Changing an antibody Fv against a Rap1a domain protein

The target is a Rap1a immunity protein domain-containing protein from Kiloniella.

Target sequence: MFRIFIFGFLLFTSSNSFAGQQLTNKELAQLCNSEDRWYGGLCNGYITGTVESLLEMREQGLIAEAFCFPANTQRGQYIDLIRQSFANKAETQSAFENIVLTLREKYPCE

Starting Fv, with each chain numbered sequentially: VH: QVQLTESGPGLVAPSQSLSITCTVSGFSLTNYGVHWVRQPPGKGLEWLVVIEKDGKKYYNSALKSRLSISKDNSKSQVFLKMNSLQTDDTAMYYCARGRTMSYWGQGTTLTVSS VL: DIELTQSPATLSVTPGDSVSLSCRASQSVLDYLHWYQQKSHESPRLLIKYASTLMSGIPSRFSGSGSGTDFTLSINSVETEDFGMYFCQQGLLISRTFGGGTKLEIK

Backbone model:
Amino acid sequence: MFRIFIFGFLLFTSSNSFAGQQLTNKELAQLCNSEDRWYGGLCNGYITGTVESLLEMREQGLIAEAFCFPANTQRGQYIDLIRQSFANKAETQSAFENIVLTLREKYPCE
Amino acid sequence: QVQLTESGPGLVAPSQSLSITCTVSGFSLTNYGVHWVRQPPGKGLEWLVVIEKDGKKYYNSALKSRLSISKDNSKSQVFLKMNSLQTDDTAMYYCARGRTMSYWGQGTTLTVSS
Amino acid sequence: DIELTQSPATLSVTPGDSVSLSCRASQSVLDYLHWYQQKSHESPRLLIKYASTLMSGIPSRFSGSGSGTDFTLSINSVETEDFGMYFCQQGLLISRTFGGGTKLEIK
Repeated sequence: MFRIFIFGFLLFTSSNSFAGQQLTNKELAQLCNSEDRWYGGLCNGYITGTVESLLEMREQGLIAEAFCFPANTQRGQYIDLIRQSFANKAETQSAFENIVLTLREKYPCE
Repeated sequence: QVQLTESGPGLVAPSQSLSITCTVSGFSLTNYGVHWVRQPPGKGLEWLVVIEKDGKKYYNSALKSRLSISKDNSKSQVFLKMNSLQTDDTAMYYCARGRTMSYWGQGTTLTVSS
Repeated sequence: DIELTQSPATLSVTPGDSVSLSCRASQSVLDYLHWYQQKSHESPRLLIKYASTLMSGIPSRFSGSGSGTDFTLSINSVETEDFGMYFCQQGLLISRTFGGGTKLEIK
């Protein structure tokens, strides 16, 4: 019983063990659609970490403006938007690319 | 209607400085960034610099030491300065509006010749 | 800086032909790749933003595709007004870069 649970857990997480690889939409969707609160926390953490890193890279002048939040946008609003985005995206697309493009579509700069 | 119009000296000697102005109408410089792009005769486009709506400035890294940009929001003008001109700075100079550079001026020719 | 390599350098066609122009980025630009047309003695004109979004007023015979590093501008049934230069441009990094251009000319 312990070995079966550990084996299933390792299969779920081992697909992204390598430091040089980015999460795919399939892999992020698995975290975001899990009923386990710990994996839901990882989903939210990945999304917020990605968005805040992009905002900092923009502030540092490394990237152009990718998307533009209205003044009163809260983290929950864009987290929910991203959690709902997977059904219309290629499973092999990077989760990072999906986050950026989904946010630009909802929160355009012009 | 959105318009951008470049104006400059036309002919400049080597080692001198370029000063060119982009005069805009139909929009506010507080709402849109403006880029400078140049094109040597018969060659491709080279991005030079942007001044954003909030006044932040970002430069082509290869040319950064020679470029400066500024604007006057109340006069609807953007100013480009380039120092230490050489003959290979001869080009058409354009200003363009927006993140995707969707509106362009007609350009102004700069010839750098002794 | 991100290098953009356009191919072919020149493309000679007869009106009515369908063509594809290639733009390859040295690293991923997501879909932050824009296409411009420049006719002789004119300013550049934005055709397509974000790889595939056709600008208002651009004929539907123009389309764009791709993401990451490989991008294509397609023209279905080239018309005589389509001849000129075509440039790709990446807008992901703060320092924008243009490709070297493809000349579309009459055969």

All structures and outcomes here are computed predictions, untested by experiment.

The first step is light Y32F + Y50N, which I'd call a winner for predicted binding. In CDR-L1, light F32 still lies against target A66, V100 and R104, but without a hydroxyl it gives up the hydrogen bond to the A66 backbone. In CDR-L2, light N50 adds a hydrogen bond to target R104. Either substitution could explain the gain, and both enter the working design.

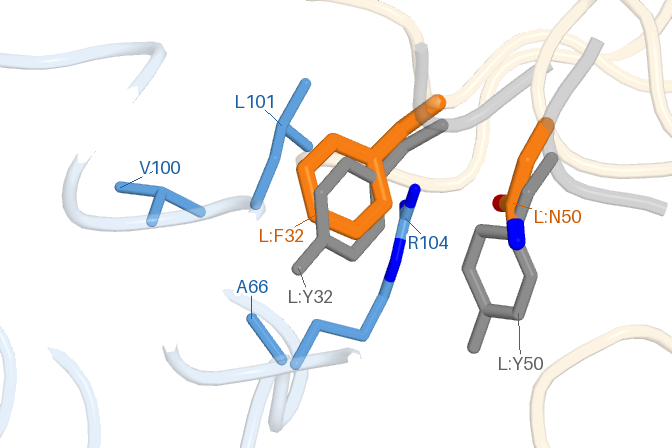
Light Y32F + Y50N beside target A66, V100, L101 and R104, with old side chains gray, new ones orange and target residues blue. Dashes in these pictures mark polar contacts in a single prediction; the text follows the consensus of the predictions, so the two can differ.

With light F32Y + I94L, predicted affinity falls far below that of the working design. No reliable pose emerges, so there are no new contacts to read. Light Y32 was tolerated at the start, which casts suspicion on position 94 in CDR-L3, where isoleucine rests against target G61 and L62. Leucine branches differently and may fit poorly.

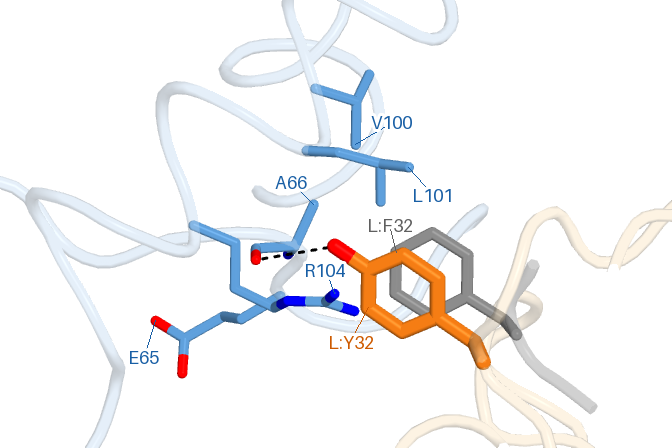
Light F32Y near target E65, A66, V100, L101 and R104.

Per the model, light N50S + L93V probably lowers affinity sharply. Again the complex cannot be placed with confidence. Both side chains get shorter, and serine might not reach target R104 as asparagine does. Light L93 only grazed target L62, I63 and A64, so its contacts offer little explanation.

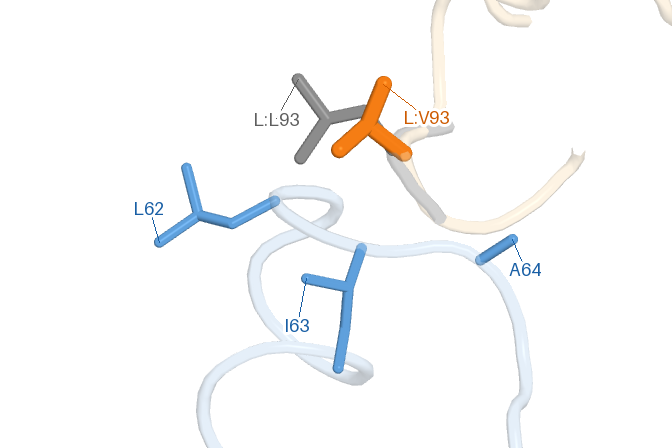
Light L93V near target L62, I63 and A64.

I'd call heavy G33N + R99T a predicted improvement. Heavy N33, in CDR-H1, hydrogen-bonds to target E65, where glycine made no lasting contact. In CDR-H3, arginine lay across target E65, C109 and E110. Threonine hydrogen-bonds to E65, stays against C109 and makes backbone bonds with E110, the target's last residue. Heavy E52 also gains a salt bridge to target R58, though it now sits near the like-charged E65. Short, neutral hydrogen-bond donors seem to suit this acidic patch, and the pair is carried forward.

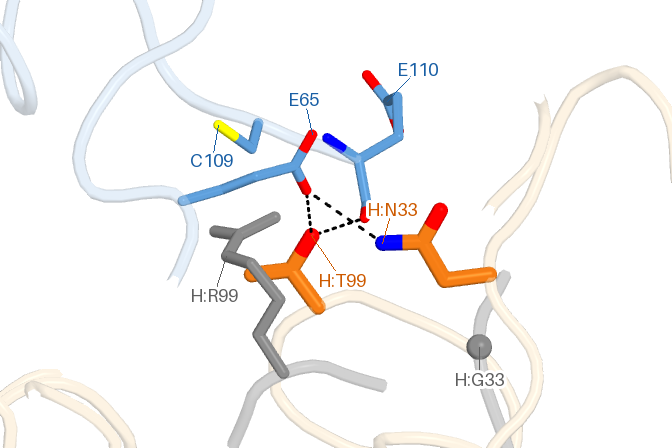
Heavy G33N + R99T with target E65, C109 and E110.

For light N50Y + M55E, computed affinity roughly matches the working design, which stays as it is. Light Y50 keeps contact with target R104 but loses the hydrogen bond, and position 55 has no steady contact as either residue. A ring against arginine may be worth about as much as the bond it replaces.

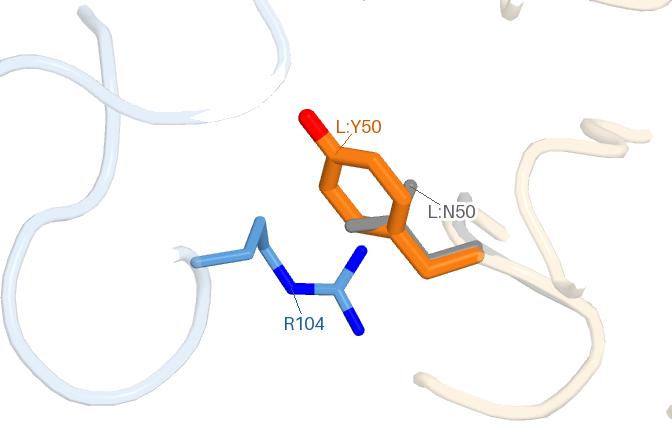
Light N50Y beside target R104.

The model suggests that light L30F + N50Y + S95P raises affinity. Light L30 touched target E97 and V100, and the larger phenylalanine also reaches F96 on that helix. Light Y50 again drops the hydrogen bond to R104. Light P95 makes no steady contact, but proline may stiffen CDR-L3: its neighbours light L93 and I94 gain contacts with target I63 and A64 respectively. Heavy Y58 also picks up a bond to the target R58 backbone. The credit cannot be divided, and all three join the working design.

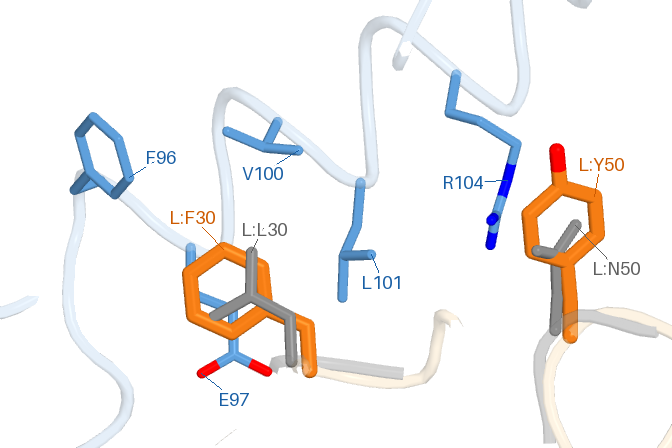
Light L30F + N50Y with target F96, E97, V100, L101 and R104.

Heavy Y32R + light F32M + light I94N is, I'd say, a loser for predicted binding. Heavy R32 adds a salt bridge to target E110, but light M32 only skims A66 and V100, where the ring sat firmly. Light N94 keeps the backbone bond to target L62 and adds one to the G61 backbone, yet loses isoleucine's packing against G61, I63 and A64. The new polar bonds apparently do not repay the lost nonpolar contact.

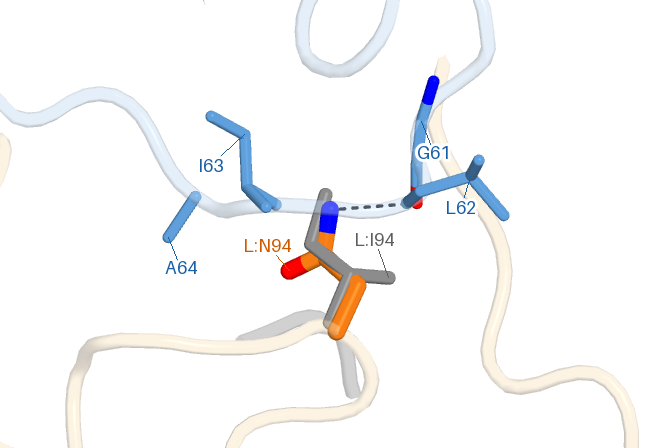
Light I94N along target G61, L62, I63 and A64.

With heavy G98Y + light Y50W, expected affinity drops steeply. Heavy position 98 still only brushes target E110, and light W50 meets R104 as tyrosine did. The visible damage is at heavy T99, which loses its bond to target E65 and its backbone pairing with E110. A bulky residue replacing the adjacent glycine may distort CDR-H3, although tryptophan could contribute.

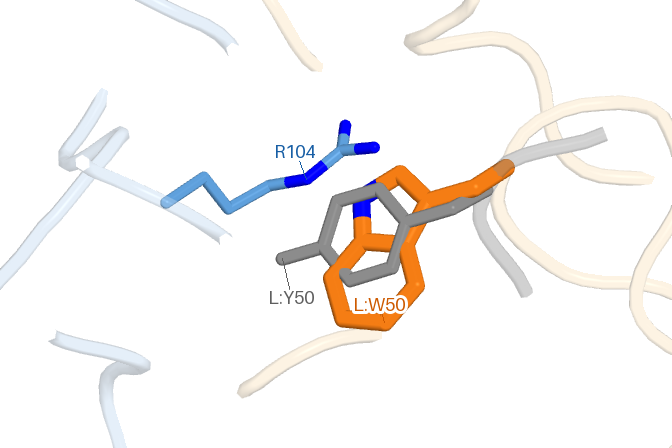
Light Y50W beside target R104.

According to the model, heavy Y32L + light F30E + light L92F probably weakens binding greatly. It yields no trustworthy pose. Glutamate at light 30 would put a negative charge near target E97 and the nonpolar F96 and V100, a plausible cause. The other substitutions remove a ring from target E110 and add bulk where the light 92 backbone bonds to A64.

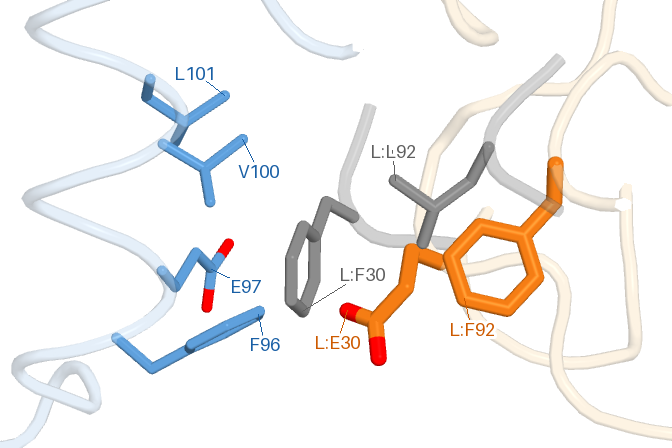
Light F30E + L92F near target F96, E97, V100 and L101.

I'd rate light Y50K + L93W a large predicted loss. Light K50 still touches target R104, but now sets one positive charge beside another. Light W93 keeps target I63 and reaches M57 too. Meanwhile heavy Y32 leaves E110, and heavy T99 loses its bond to E65 and its contact with C109. Repulsion or added bulk may be pushing the heavy chain out of place.

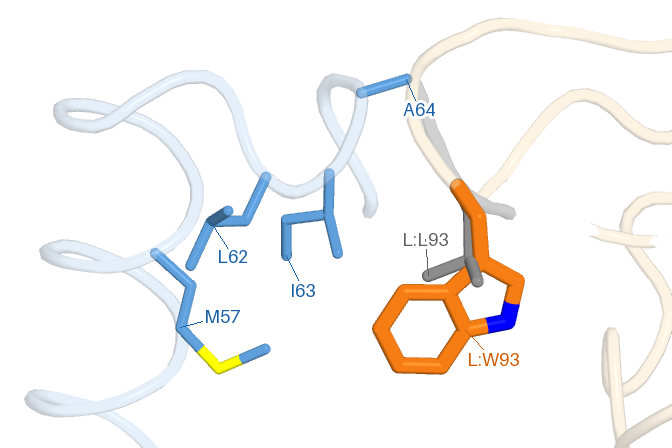
Light L93W with target M57, L62, I63 and A64.

For heavy G98D + light D31W, modelled affinity is much lower, and the binding position is left uncertain. Tryptophan cannot make the salt bridge that light D31 forms with target R104. Aspartate at heavy 98 would bring acid near target E110 and, like the earlier tyrosine, removes glycine's flexibility. Either could be costly.

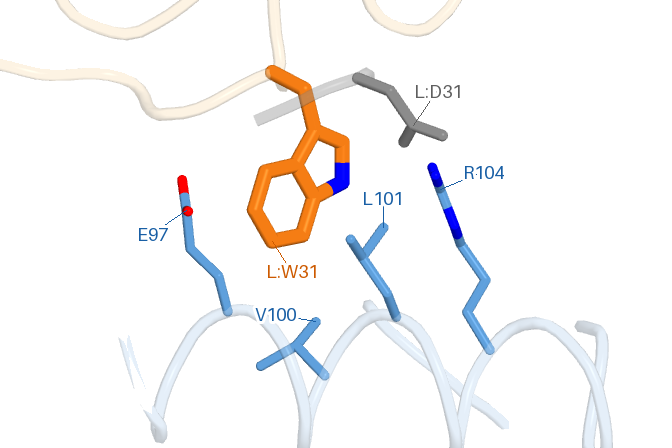
Light D31W near target E97, V100, L101 and R104.

Per the model, light F30Y + I94W likely cuts affinity substantially. Light Y30 touches the same target residues as phenylalanine: F96, E97 and V100. Light W94 keeps only target A64, losing G61, I63 and the backbone bond to L62. That points to tryptophan being too large for this loop, though the added hydroxyl at 30 is not cleared.

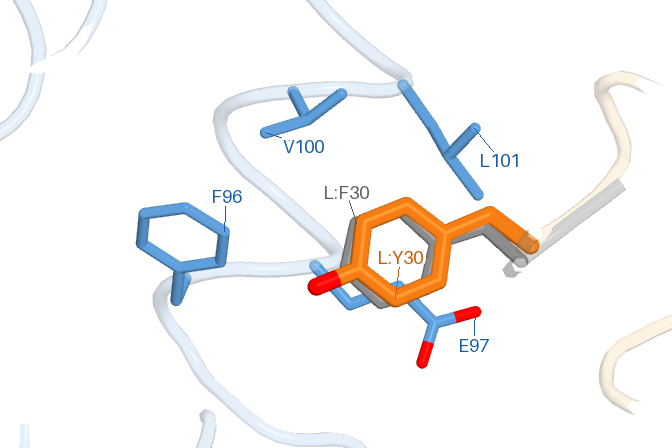
Light F30Y against target F96, E97, V100 and L101.

I'd call heavy Y32H + heavy Y58L + light F30L about neutral for predicted binding, and it is not kept. Heavy H32 only grazes target E110, heavy L58 loses the bond to the R58 backbone, and light L30 no longer reaches F96. Heavy K56 trades its salt bridge with target E59 for a bond to that residue's backbone. The contacts do not explain why these losses cost so little, but they caution against crediting light F30 alone for the earlier gain.

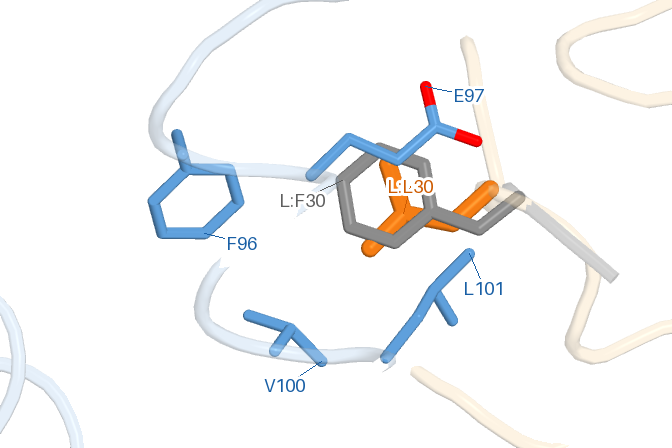
Light F30L against target F96, E97, V100 and L101.

With light F30R + F32L, computed affinity decreases greatly, and the pose shifts. Both residues leave the patch around target V100: light R30 forms a salt bridge with D36, and light L32 lies against E35 and D36. Heavy E52 and Y58 lose their bonds to target R58, and heavy T99 its backbone pairing with E110. The two rings may have helped hold the Fv at its site.

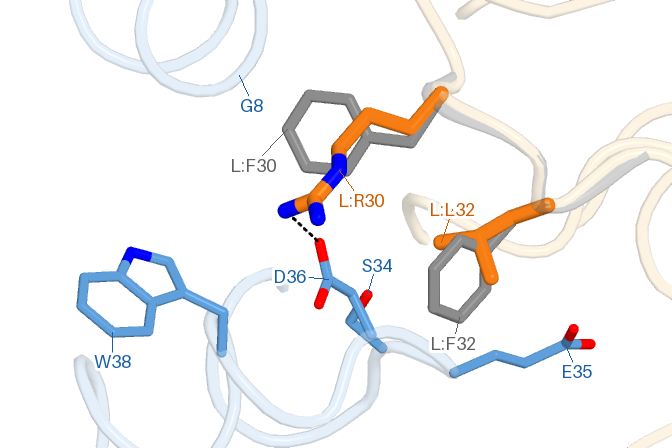
Light F30R + F32L near target S34, E35, D36 and W38, with the old binder laid onto the new pose.

The model indicates that heavy N31Y + heavy T99Y + light R96M probably reduces affinity by a wide margin. Heavy 31 and light 96 have at most faint contacts before and after. Heavy Y99 covers target E65, C109 and E110 and bonds to the E65 backbone, much as arginine once did, but loses threonine's bonds to E110. Heavy N33 also loses its bond to E65. A large side chain at 99 seems to disrupt this small network.

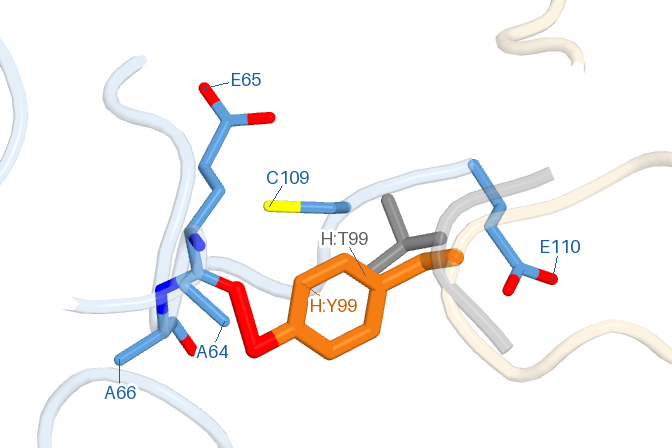
Heavy T99Y with target A64, E65, A66, C109 and E110.

The best design overall is the working design from the sixth step, carrying heavy G33N + R99T and light L30F + Y32F + S95P, with light 50 back at tyrosine. Its modelled interface is confident, and it is predicted to bind far better than the start.

Final sequence: VH: QVQLTESGPGLVAPSQSLSITCTVSGFSLTNYNVHWVRQPPGKGLEWLVVIEKDGKKYYNSALKSRLSISKDNSKSQVFLKMNSLQTDDTAMYYCARGTTMSYWGQGTTLTVSS VL: DIELTQSPATLSVTPGDSVSLSCRASQSVFDFLHWYQQKSHESPRLLIKYASTLMSGIPSRFSGSGSGTDFTLSINSVETEDFGMYFCQQGLLIPRTFGGGTKLEIK

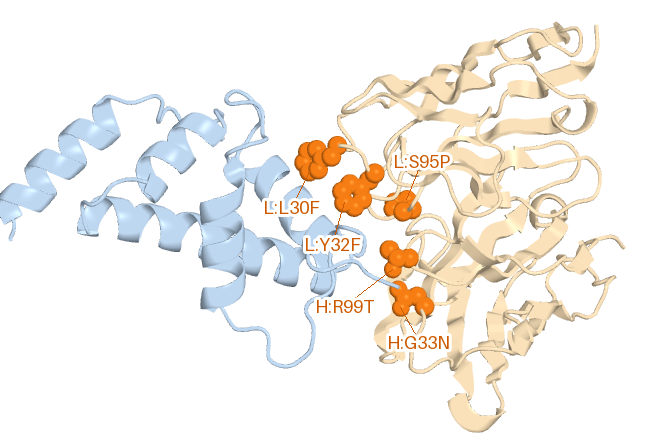
The final complex, with the target pale blue, the binder pale orange and side chains that differ from the start as orange spheres.

For this target, the predictions favor nonpolar side chains around target A66, F96 and V100: phenylalanine at light 32, and phenylalanine or leucine at light 30. Target R104 is best met by light D31 and by tyrosine or asparagine at light 50. Along target G61 to A64, they favor light L93 and I94, with backbone bonds from light 92 and 94. Target E65 and the chain end suit small polar residues, heavy N33 and T99, with glycine kept at heavy 98, while heavy E52 pairs with target R58.

The things to avoid are inferred from combined substitutions: charge at light 30, positive charge at light 50, bulk at heavy 98 and 99 or light 93, and replacing light D31 or I94. Above all, the predictions discourage trading the snug nonpolar contacts or the heavy T99 bonds for a new contact elsewhere.